# Mutating a minibinder against a PadR family regulator

The target is a bacterial PadR family transcriptional regulator.

Target sequence: MLEVHMPADALPKLTPEQAEMLVLSVLAEGPSYGYAISKSVAARSGGMFSMGPAKLYPMLARLEKQGLISPSWEVVRAEGAGEGSTGRRRKWYTLSDRGRHRLGQHVAAHRRFTSLIDSFIAPREGLPA

Starting binder sequence: QSIDDIDEELLRLIRRGNPRDAMQFLKANASGLEPEEVAWFRRAIRRLRRRQSRSRSSRRDDD

Folding the sequences together gives this model.
Amino acid sequence: MLEVHMPADALPKLTPEQAEMLVLSVLAEGPSYGYAISKSVAARSGGMFSMGPAKLYPMLARLEKQGLISPSWEVVRAEGAGEGSTGRRRKWYTLSDRGRHRLGQHVAAHRRFTSLIDSFIAPREGLPA
Amino acid sequence: QSIDDIDEELLRLIRRGNPRDAMQFLKANASGLEPEEVAWFRRAIRRLRRRQSRSRSSRRDDD
């Protein structure tokens, strides 16, 4: 049996640090809430990365406890449902100053790692096609 | 009634491994969520149910 080879649409696995970096970068563009954050990550990665509620919400709770994001609440109205007399609230998150600093640390670390790896493989990529 | 976020209650039910209650709660509160958000939660609940069904049937692997 041939080894099952996932084509280019196979979803790579993010490290916890990479996942945090993506979520913080979405919030750097403006306040957002859980589903909207997941939607943005999926859209901006062309569907390559998606985060379900079971992974995303524990991360958001941790970031909030660390002071990296700050909560606020807004009354939710459902599209296509009756008028918004439900009274439900939606928890929104805003990136804090500490969160912006943490994002900068993630970006710097990622760029240093990428440059290191490139320095090892660049000579071989210099060979003629 | 609780003013808890719909998302928090759904997450609690999913983490407790309770897909039937989670689906029931989702259906009862869908009007407070966007349709795409409902689908997002439904997928997570279906994944949990599928994992539990495989565990019960197989008893050979933990997925």

Every structure and outcome here is predicted, and none rests on a binding measurement.

## Leu11→Ala

Problem: Leu11, in the binder's first helix, rests against the target's Tyr57. How does Leu11→Ala compare with the starting baseline?

Solution: The variant comes out far ahead in the prediction and becomes the baseline. Ala11 still touches Tyr57, although binder Asp7 loses its hydrogen bond to that tyrosine. A methyl group probably fits beside the ring more comfortably than a bulky side chain.

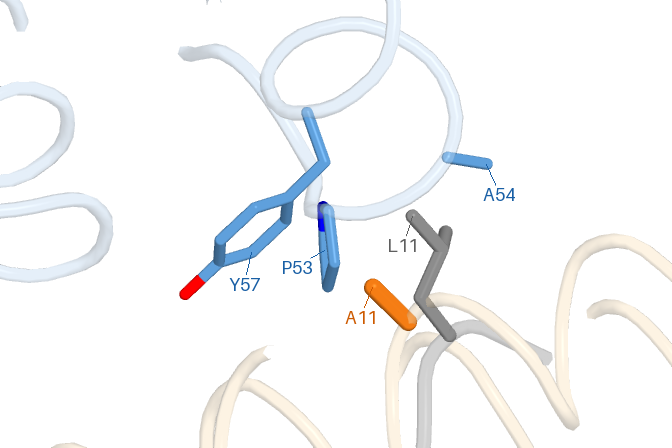
Leu11→Ala, with the old side chain gray, the new one orange, and target Pro53, Ala54 and Tyr57 blue. In every panel, a dashed line is a polar contact in that particular model; only those that persist from model to model count as bonds in the text.

## Ile6→Gln

Problem: Binder Ile6, also in the first helix, lies against target Arg88. What does Ile6→Gln do?

Solution: It comes out behind in the prediction, so isoleucine stays. Gln6 only grazes Arg88. Binder Ala11 gains contact with target Pro53, but binder Asp5 loses its hydrogen bond to the backbone of target Lys91. A nonpolar side chain may sit better along the arginine's hydrocarbon stem.

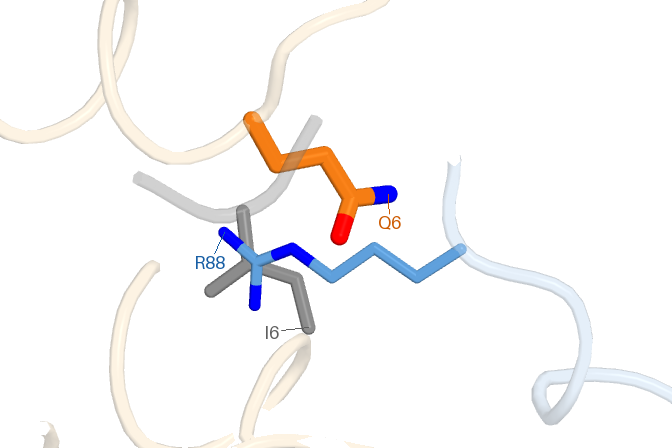
Ile6→Gln beside target Arg88.

## Ile3→Pro and Asp5→Gly

Problem: In the binder's opening loop, Ile3 brushes target Arg88, and Asp5 hydrogen-bonds to the backbone of target Lys91. How do Ile3→Pro and Asp5→Gly fare together?

Solution: The pair comes out ahead in the prediction and joins the baseline. Pro3 lightly touches target Gly87 and Arg89, while Gly5 takes over from binder Asp4 in a backbone hydrogen bond with Arg89. Binder Asp7 regains its bond to target Tyr57, although binder Gly32 and Glu36 lose their links to target Arg88 and Lys39, respectively. Rigid proline and flexible glycine may help the loop settle, but neither can be credited alone.

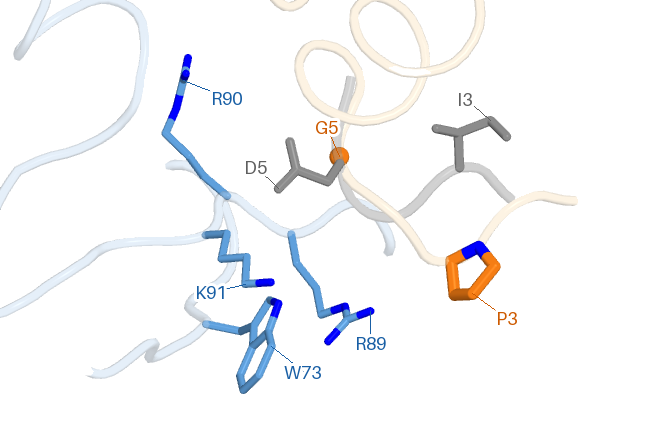
Ile3→Pro and Asp5→Gly with target Trp73, Arg89, Arg90 and Lys91.

## Asp7→Pro and Ala44→Ser

Problem: Asp7, in the binder's first helix, hydrogen-bonds to target Tyr57 and forms a salt bridge with target Arg90. Ala44, in its third helix, touches target Pro53. What follows from Asp7→Pro with Ala44→Ser?

Solution: The prediction puts this variant behind, and the baseline stands. The binder shifts on the target. Ser44 still touches Pro53 and Pro7 meets Tyr57, but the aspartate's polar links are gone. Their loss is a plausible cause, though the serine may contribute.

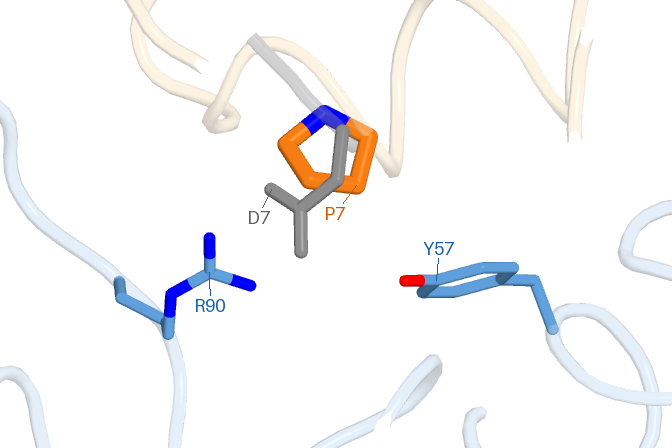
Asp7→Pro with target Tyr57 and Arg90.

## Glu8→Trp

Problem: Glu8, in the binder's first helix, leans on target Lys91. Where does Glu8→Trp leave the design?

Solution: It comes out ahead in the prediction, and the mutation is carried forward. Trp8 spreads across target Tyr57, Leu60, Ala61, Lys91 and Tyr93. Binder Asp4 gains a hydrogen bond to target Trp73 and a salt bridge with Lys91, while binder Gly5 loses its backbone bond to target Arg89. The broad indole ring probably covers a largely nonpolar patch that glutamate leaves open.

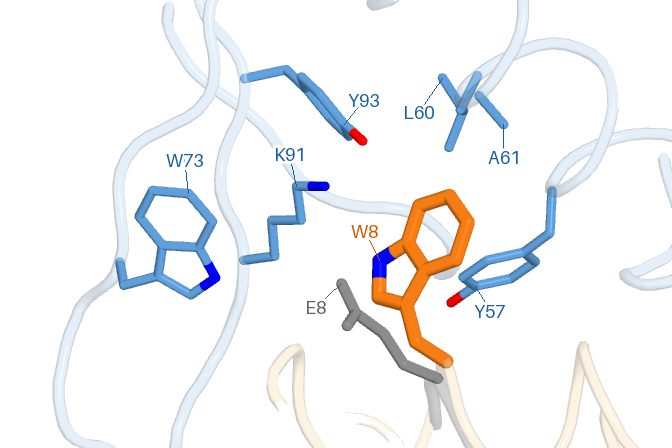
Glu8→Trp among target Tyr57, Leu60, Ala61, Trp73, Lys91 and Tyr93.

## Gly5→Ser and Trp8→Glu

Problem: Binder Gly5 skims target Thr86 and Arg89, and binder Trp8 covers the patch around target Leu60. What happens with Gly5→Ser and Trp8→Glu?

Solution: This combination falls behind in the prediction and is dropped. Ser5 makes only faint contacts. Glu8 forms a salt bridge with target Lys91 but leaves the rest of the patch, and binder Asp4 loses its links to target Trp73 and Lys91. Removing the indole is the likely cost, given what adding it does alone.

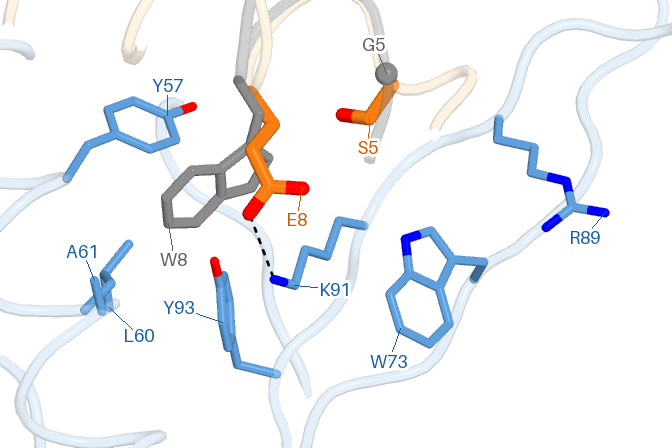
Gly5→Ser and Trp8→Glu with target residues including Tyr57, Leu60, Arg89 and Lys91.

## Ile6→Leu and Asp7→Pro

Problem: Binder Ile6 now sits against target Gly87, while binder Asp7 engages target Tyr57 and Arg90. How does Ile6→Leu with Asp7→Pro compare?

Solution: The baseline holds, as the variant comes out behind in the prediction. Leu6 finds no lasting contact, and Pro7 touches Tyr57 without the former hydrogen bond or salt bridge. Either mutation could be responsible.

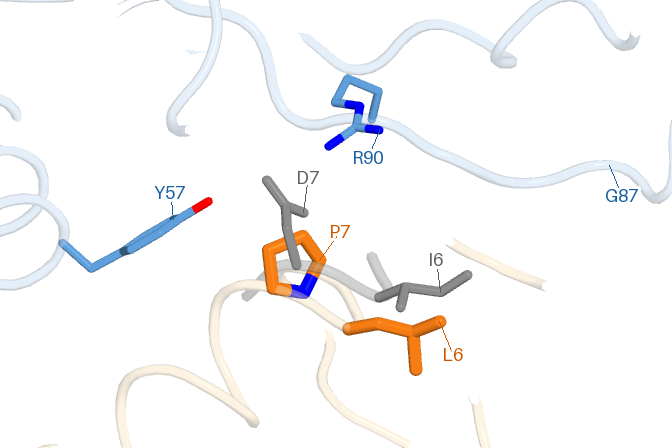
Ile6→Leu and Asp7→Pro with target Tyr57, Gly87 and Arg90.

## Asp7→Ile and Glu36→Met

Problem: Binder Asp7 links target Tyr57 and Arg90, and Glu36, in the binder's third helix, rests on target Tyr35. What is the effect of Asp7→Ile with Glu36→Met?

Solution: The variant lands far behind in the prediction and is set aside. Each new side chain still touches its tyrosine, but Ile7 cannot make aspartate's polar bonds. The binder repositions, and its Trp8 leaves target Leu60 and Lys91. That disturbance may explain the result, though the mutations' shares cannot be separated.

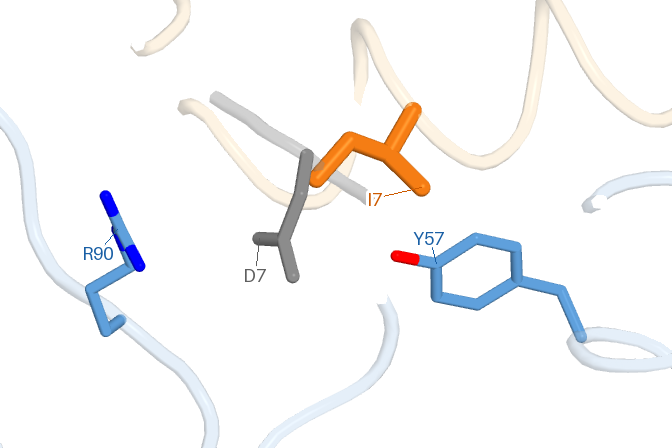
Asp7→Ile with target Tyr57 and Arg90.

## Glu37→Tyr

Problem: Glu37, in the binder's third helix, contacts target Tyr35 and forms a salt bridge with target Arg90. How does Glu37→Tyr fare?

Solution: It comes out far behind in the prediction, so glutamate stays. Tyr37 touches target Tyr33 and Tyr35 and hydrogen-bonds to target Tyr57. However, Arg90 loses its salt bridges to binder positions 37 and 7, pairing with binder Glu34 instead. The aromatic contacts apparently cannot replace the original arrangement of charges.

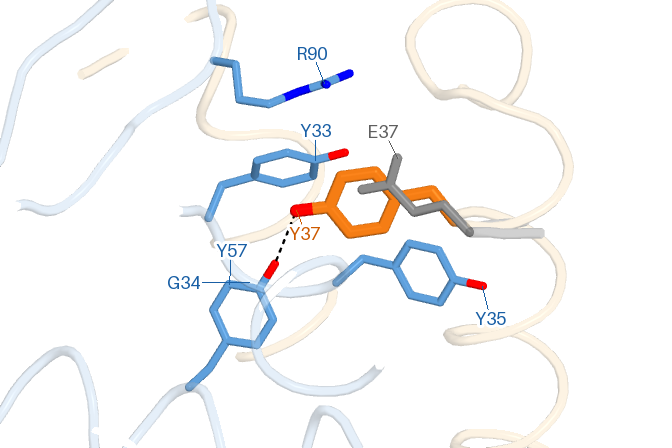
Glu37→Tyr with target Tyr33, Gly34, Tyr35, Tyr57 and Arg90.

## Ser2→Thr and Ile14→Lys

Problem: Ser2, in the binder's opening loop, grazes target Thr86, and Ile14, in its first helix, meets target Ala54. What do Ser2→Thr and Ile14→Lys bring?

Solution: Together they finish far behind in the prediction, and neither is kept. Thr2 brushes target Arg89, Lys14 still meets Ala54, and binder Asp4 loses its bond to target Trp73. A charge beside nonpolar Ala54 may be unwelcome, but the contacts do not explain so large a drop.

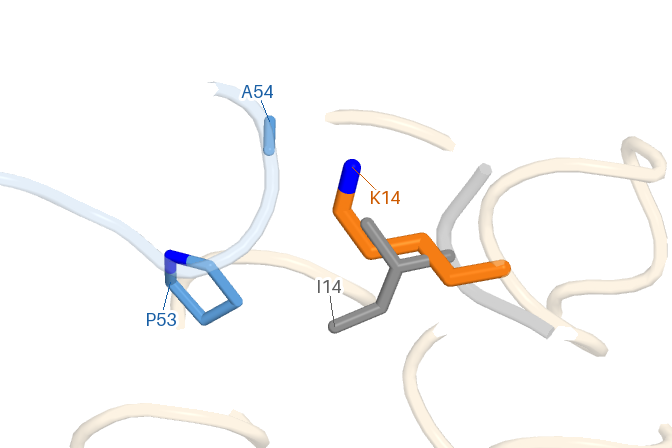
Ile14→Lys with target Pro53 and Ala54.

## Ala44→Leu

Problem: Binder Ala44 presents its methyl group to target Pro53. What changes with Ala44→Leu?

Solution: Leucine comes out behind in the prediction, leaving alanine in place. Leu44 reaches target Ala54 as well as Pro53, but binder Ile14 loses Ala54, and binder Trp40 loses its hydrogen bond to target Ser38. The extra bulk seems to displace its neighbors.

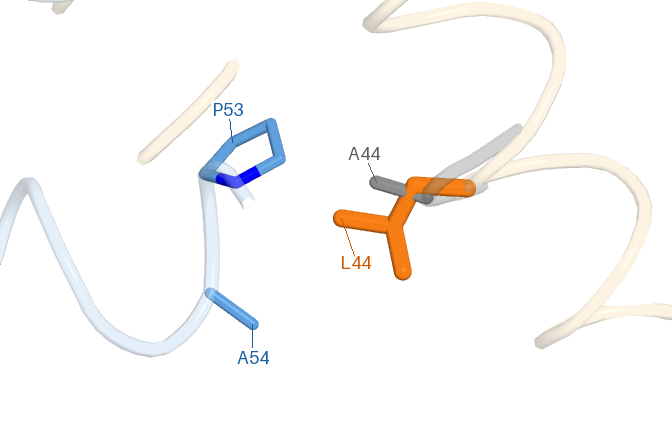
Ala44→Leu beside target Pro53 and Ala54.

## Trp8→Val

Problem: Binder Trp8 touches target Tyr57, Leu60, Ala61, Lys91 and Tyr93. How does Trp8→Val compare?

Solution: The prediction places valine behind, and tryptophan remains. Val8 reaches only Tyr57 and Lys91, and binder Asp7 loses its salt bridge with target Arg90. Being nonpolar is probably not enough here without the reach to span the patch.

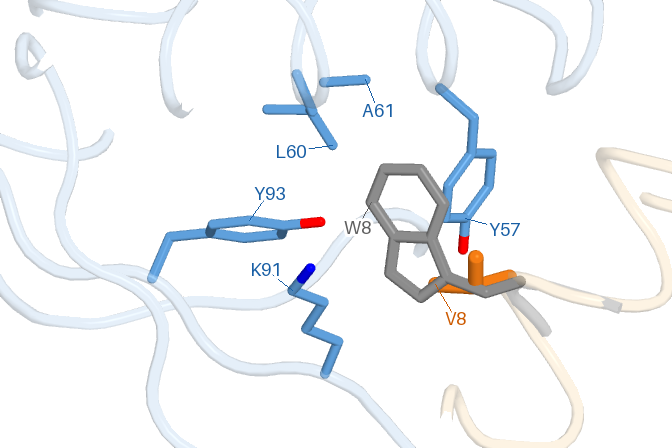
Trp8→Val with target Tyr57, Leu60, Ala61, Lys91 and Tyr93.

## Asp7→Pro

Problem: Binder Asp7 bonds to target Tyr57 and pairs with target Arg90. What does Asp7→Pro do by itself?

Solution: Alone, it also comes out behind in the prediction and is discarded. Pro7 lies against Tyr57 but makes neither polar link, and binder Ile14 loses target Ala54. The missing carboxylate probably matters, and proline may also strain the helix. This mutation could account for much of the setback in the earlier pairs containing it.

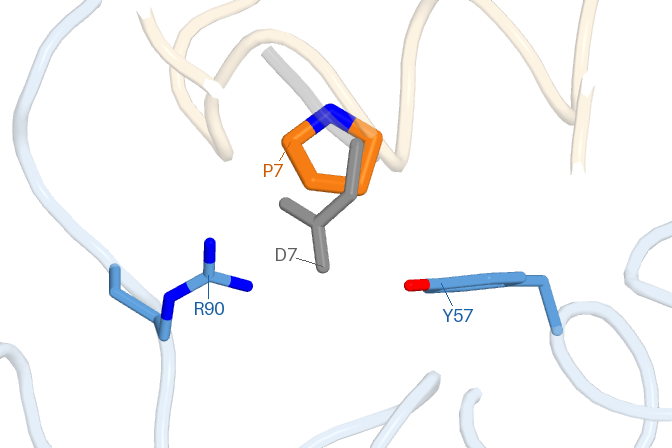
Asp7→Pro beside target Tyr57 and Arg90.

## Phe41→Tyr

Problem: Phe41, in the binder's third helix, nestles against target Pro53 and Tyr57. What comes of adding a hydroxyl through Phe41→Tyr?

Solution: The variant ends up behind in the prediction, so the baseline is unchanged. Tyr41 keeps those contacts and hydrogen-bonds to Tyr57, while binder Asp7 leaves Tyr57 and bonds to the backbone of target Lys91. The hydroxyl appears to compete with Asp7 for the same partner.

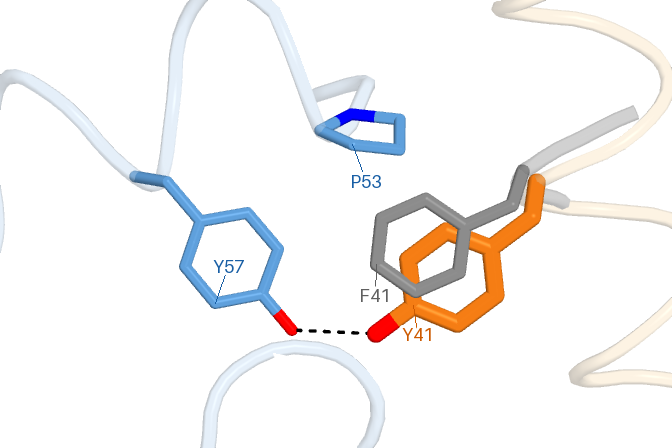
Phe41→Tyr with target Pro53 and Tyr57.

## Glu36→Asn

Problem: Binder Glu36 lies along target Tyr35. Where does Glu36→Asn place the design?

Solution: It comes out far behind in the prediction and is not adopted. Asn36 has no consistent target contact, and the binder changes position, losing its contacts with target Trp73 and Ala54 through the opening loop and first helix. Asparagine may be too short to rest on Tyr35, and the lost charge could also matter.

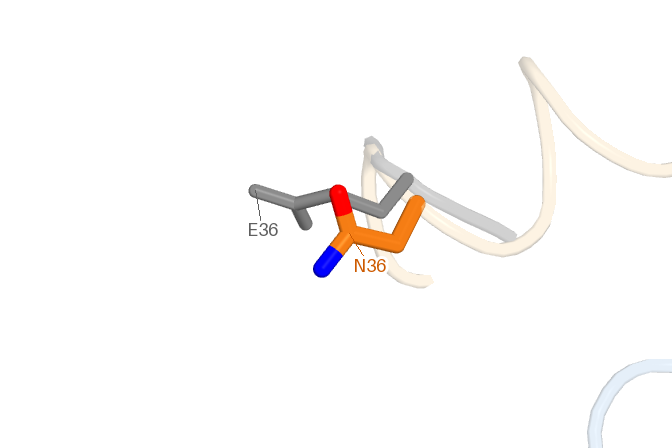
Glu36→Asn, with the old binder overlaid on the new pose and no target residue near enough to draw.

## Ala11→Ile

Problem: Binder Ala11 sits against target Tyr57. How does Ala11→Ile fare?

Solution: Isoleucine falls behind in the prediction, and alanine is retained. Ile11 adds contact with target Pro53, but binder Asp4 loses its links to target Trp73 and Lys91. As with the original leucine, a larger side chain probably keeps the helix from seating well.

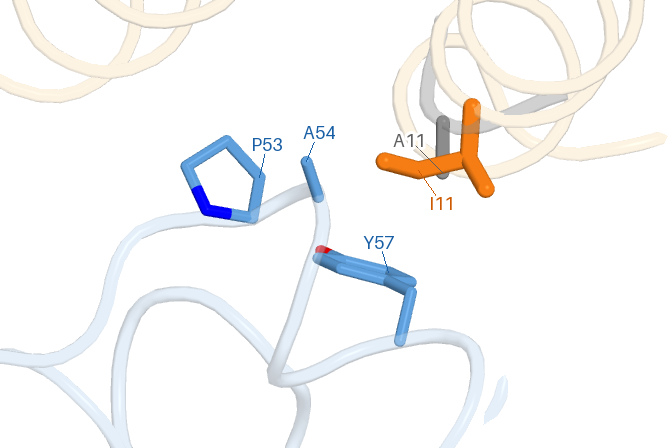
Ala11→Ile with target Pro53, Ala54 and Tyr57.

## Glu37→Asp

Problem: Binder Glu37 touches target Tyr35 and pairs with target Arg90. What results from Glu37→Asp, which puts the same charge on a shorter side chain?

Solution: The variant comes out far behind in the prediction, and the baseline stays. Asp37 keeps both partners, yet binder Asp7 loses its salt bridge with Arg90, and binder Asp4 loses its polar links to target Trp73 and Lys91. Glutamate's length may be what lets Arg90 pair with binder positions 37 and 7 at once.

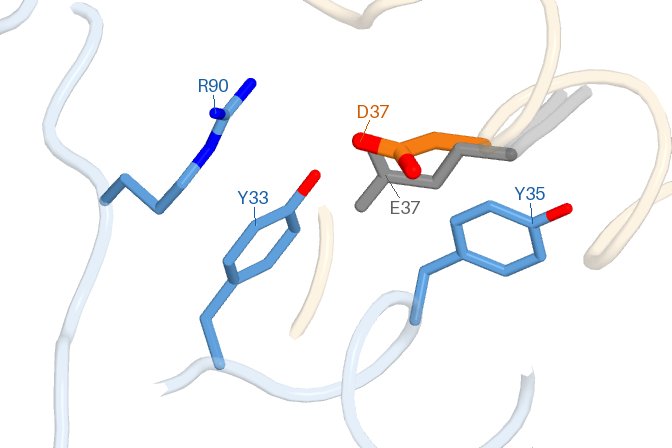
Glu37→Asp with target Tyr33, Tyr35 and Arg90.

## What this target wants from a binder

The best design carries Ile3→Pro, Asp5→Gly, Glu8→Trp and Leu11→Ala. It comes out far ahead of the start in the prediction, with a confidently modelled interface.

Final binder sequence: QSPDGIDWELARLIRRGNPRDAMQFLKANASGLEPEEVAWFRRAIRRLRRRQSRSRSSRRDDD

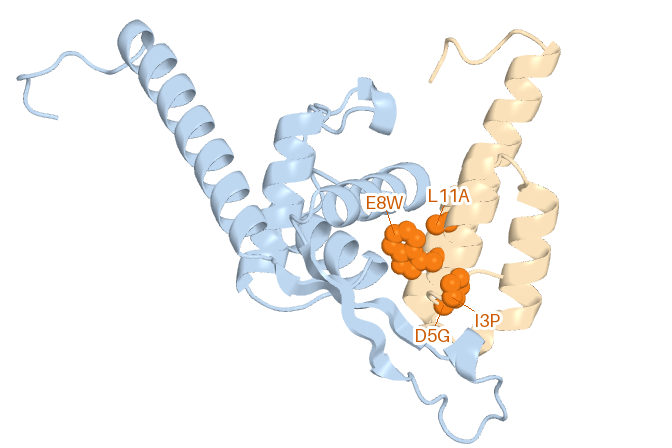
The final complex, with the target pale blue, the binder pale orange, and side chains that differ from the start as orange spheres.

The predictions favor nonpolar side chains closely fitted around target Pro53 and Tyr57. On the binder, that means a broad tryptophan at position 8, small alanines at 11 and 44, and phenylalanine at 41. Binder Trp40 lies across the target surface that includes Tyr35, Pro53 and Tyr57 and looks central, though no variant tests it.

Around this core, they favor acidic binder residues with suitable reach: Asp7 and Glu37 sharing target Arg90, and Glu36 against target Tyr35. Binder Asp4, also untested, engages target Trp73 and Lys91. The binder's Pro3 and Gly5 are supported only as a pair, its Ile6 is preferred to glutamine, and its Ile14 is probably worth keeping.

The predictions argue against enlarging binder positions 11 or 44, shrinking 8, adding a hydroxyl at 41, or replacing the acids at 7, 36 and 37. Several such mutations gain a contact locally while disturbing others, so each is best judged across the whole interface.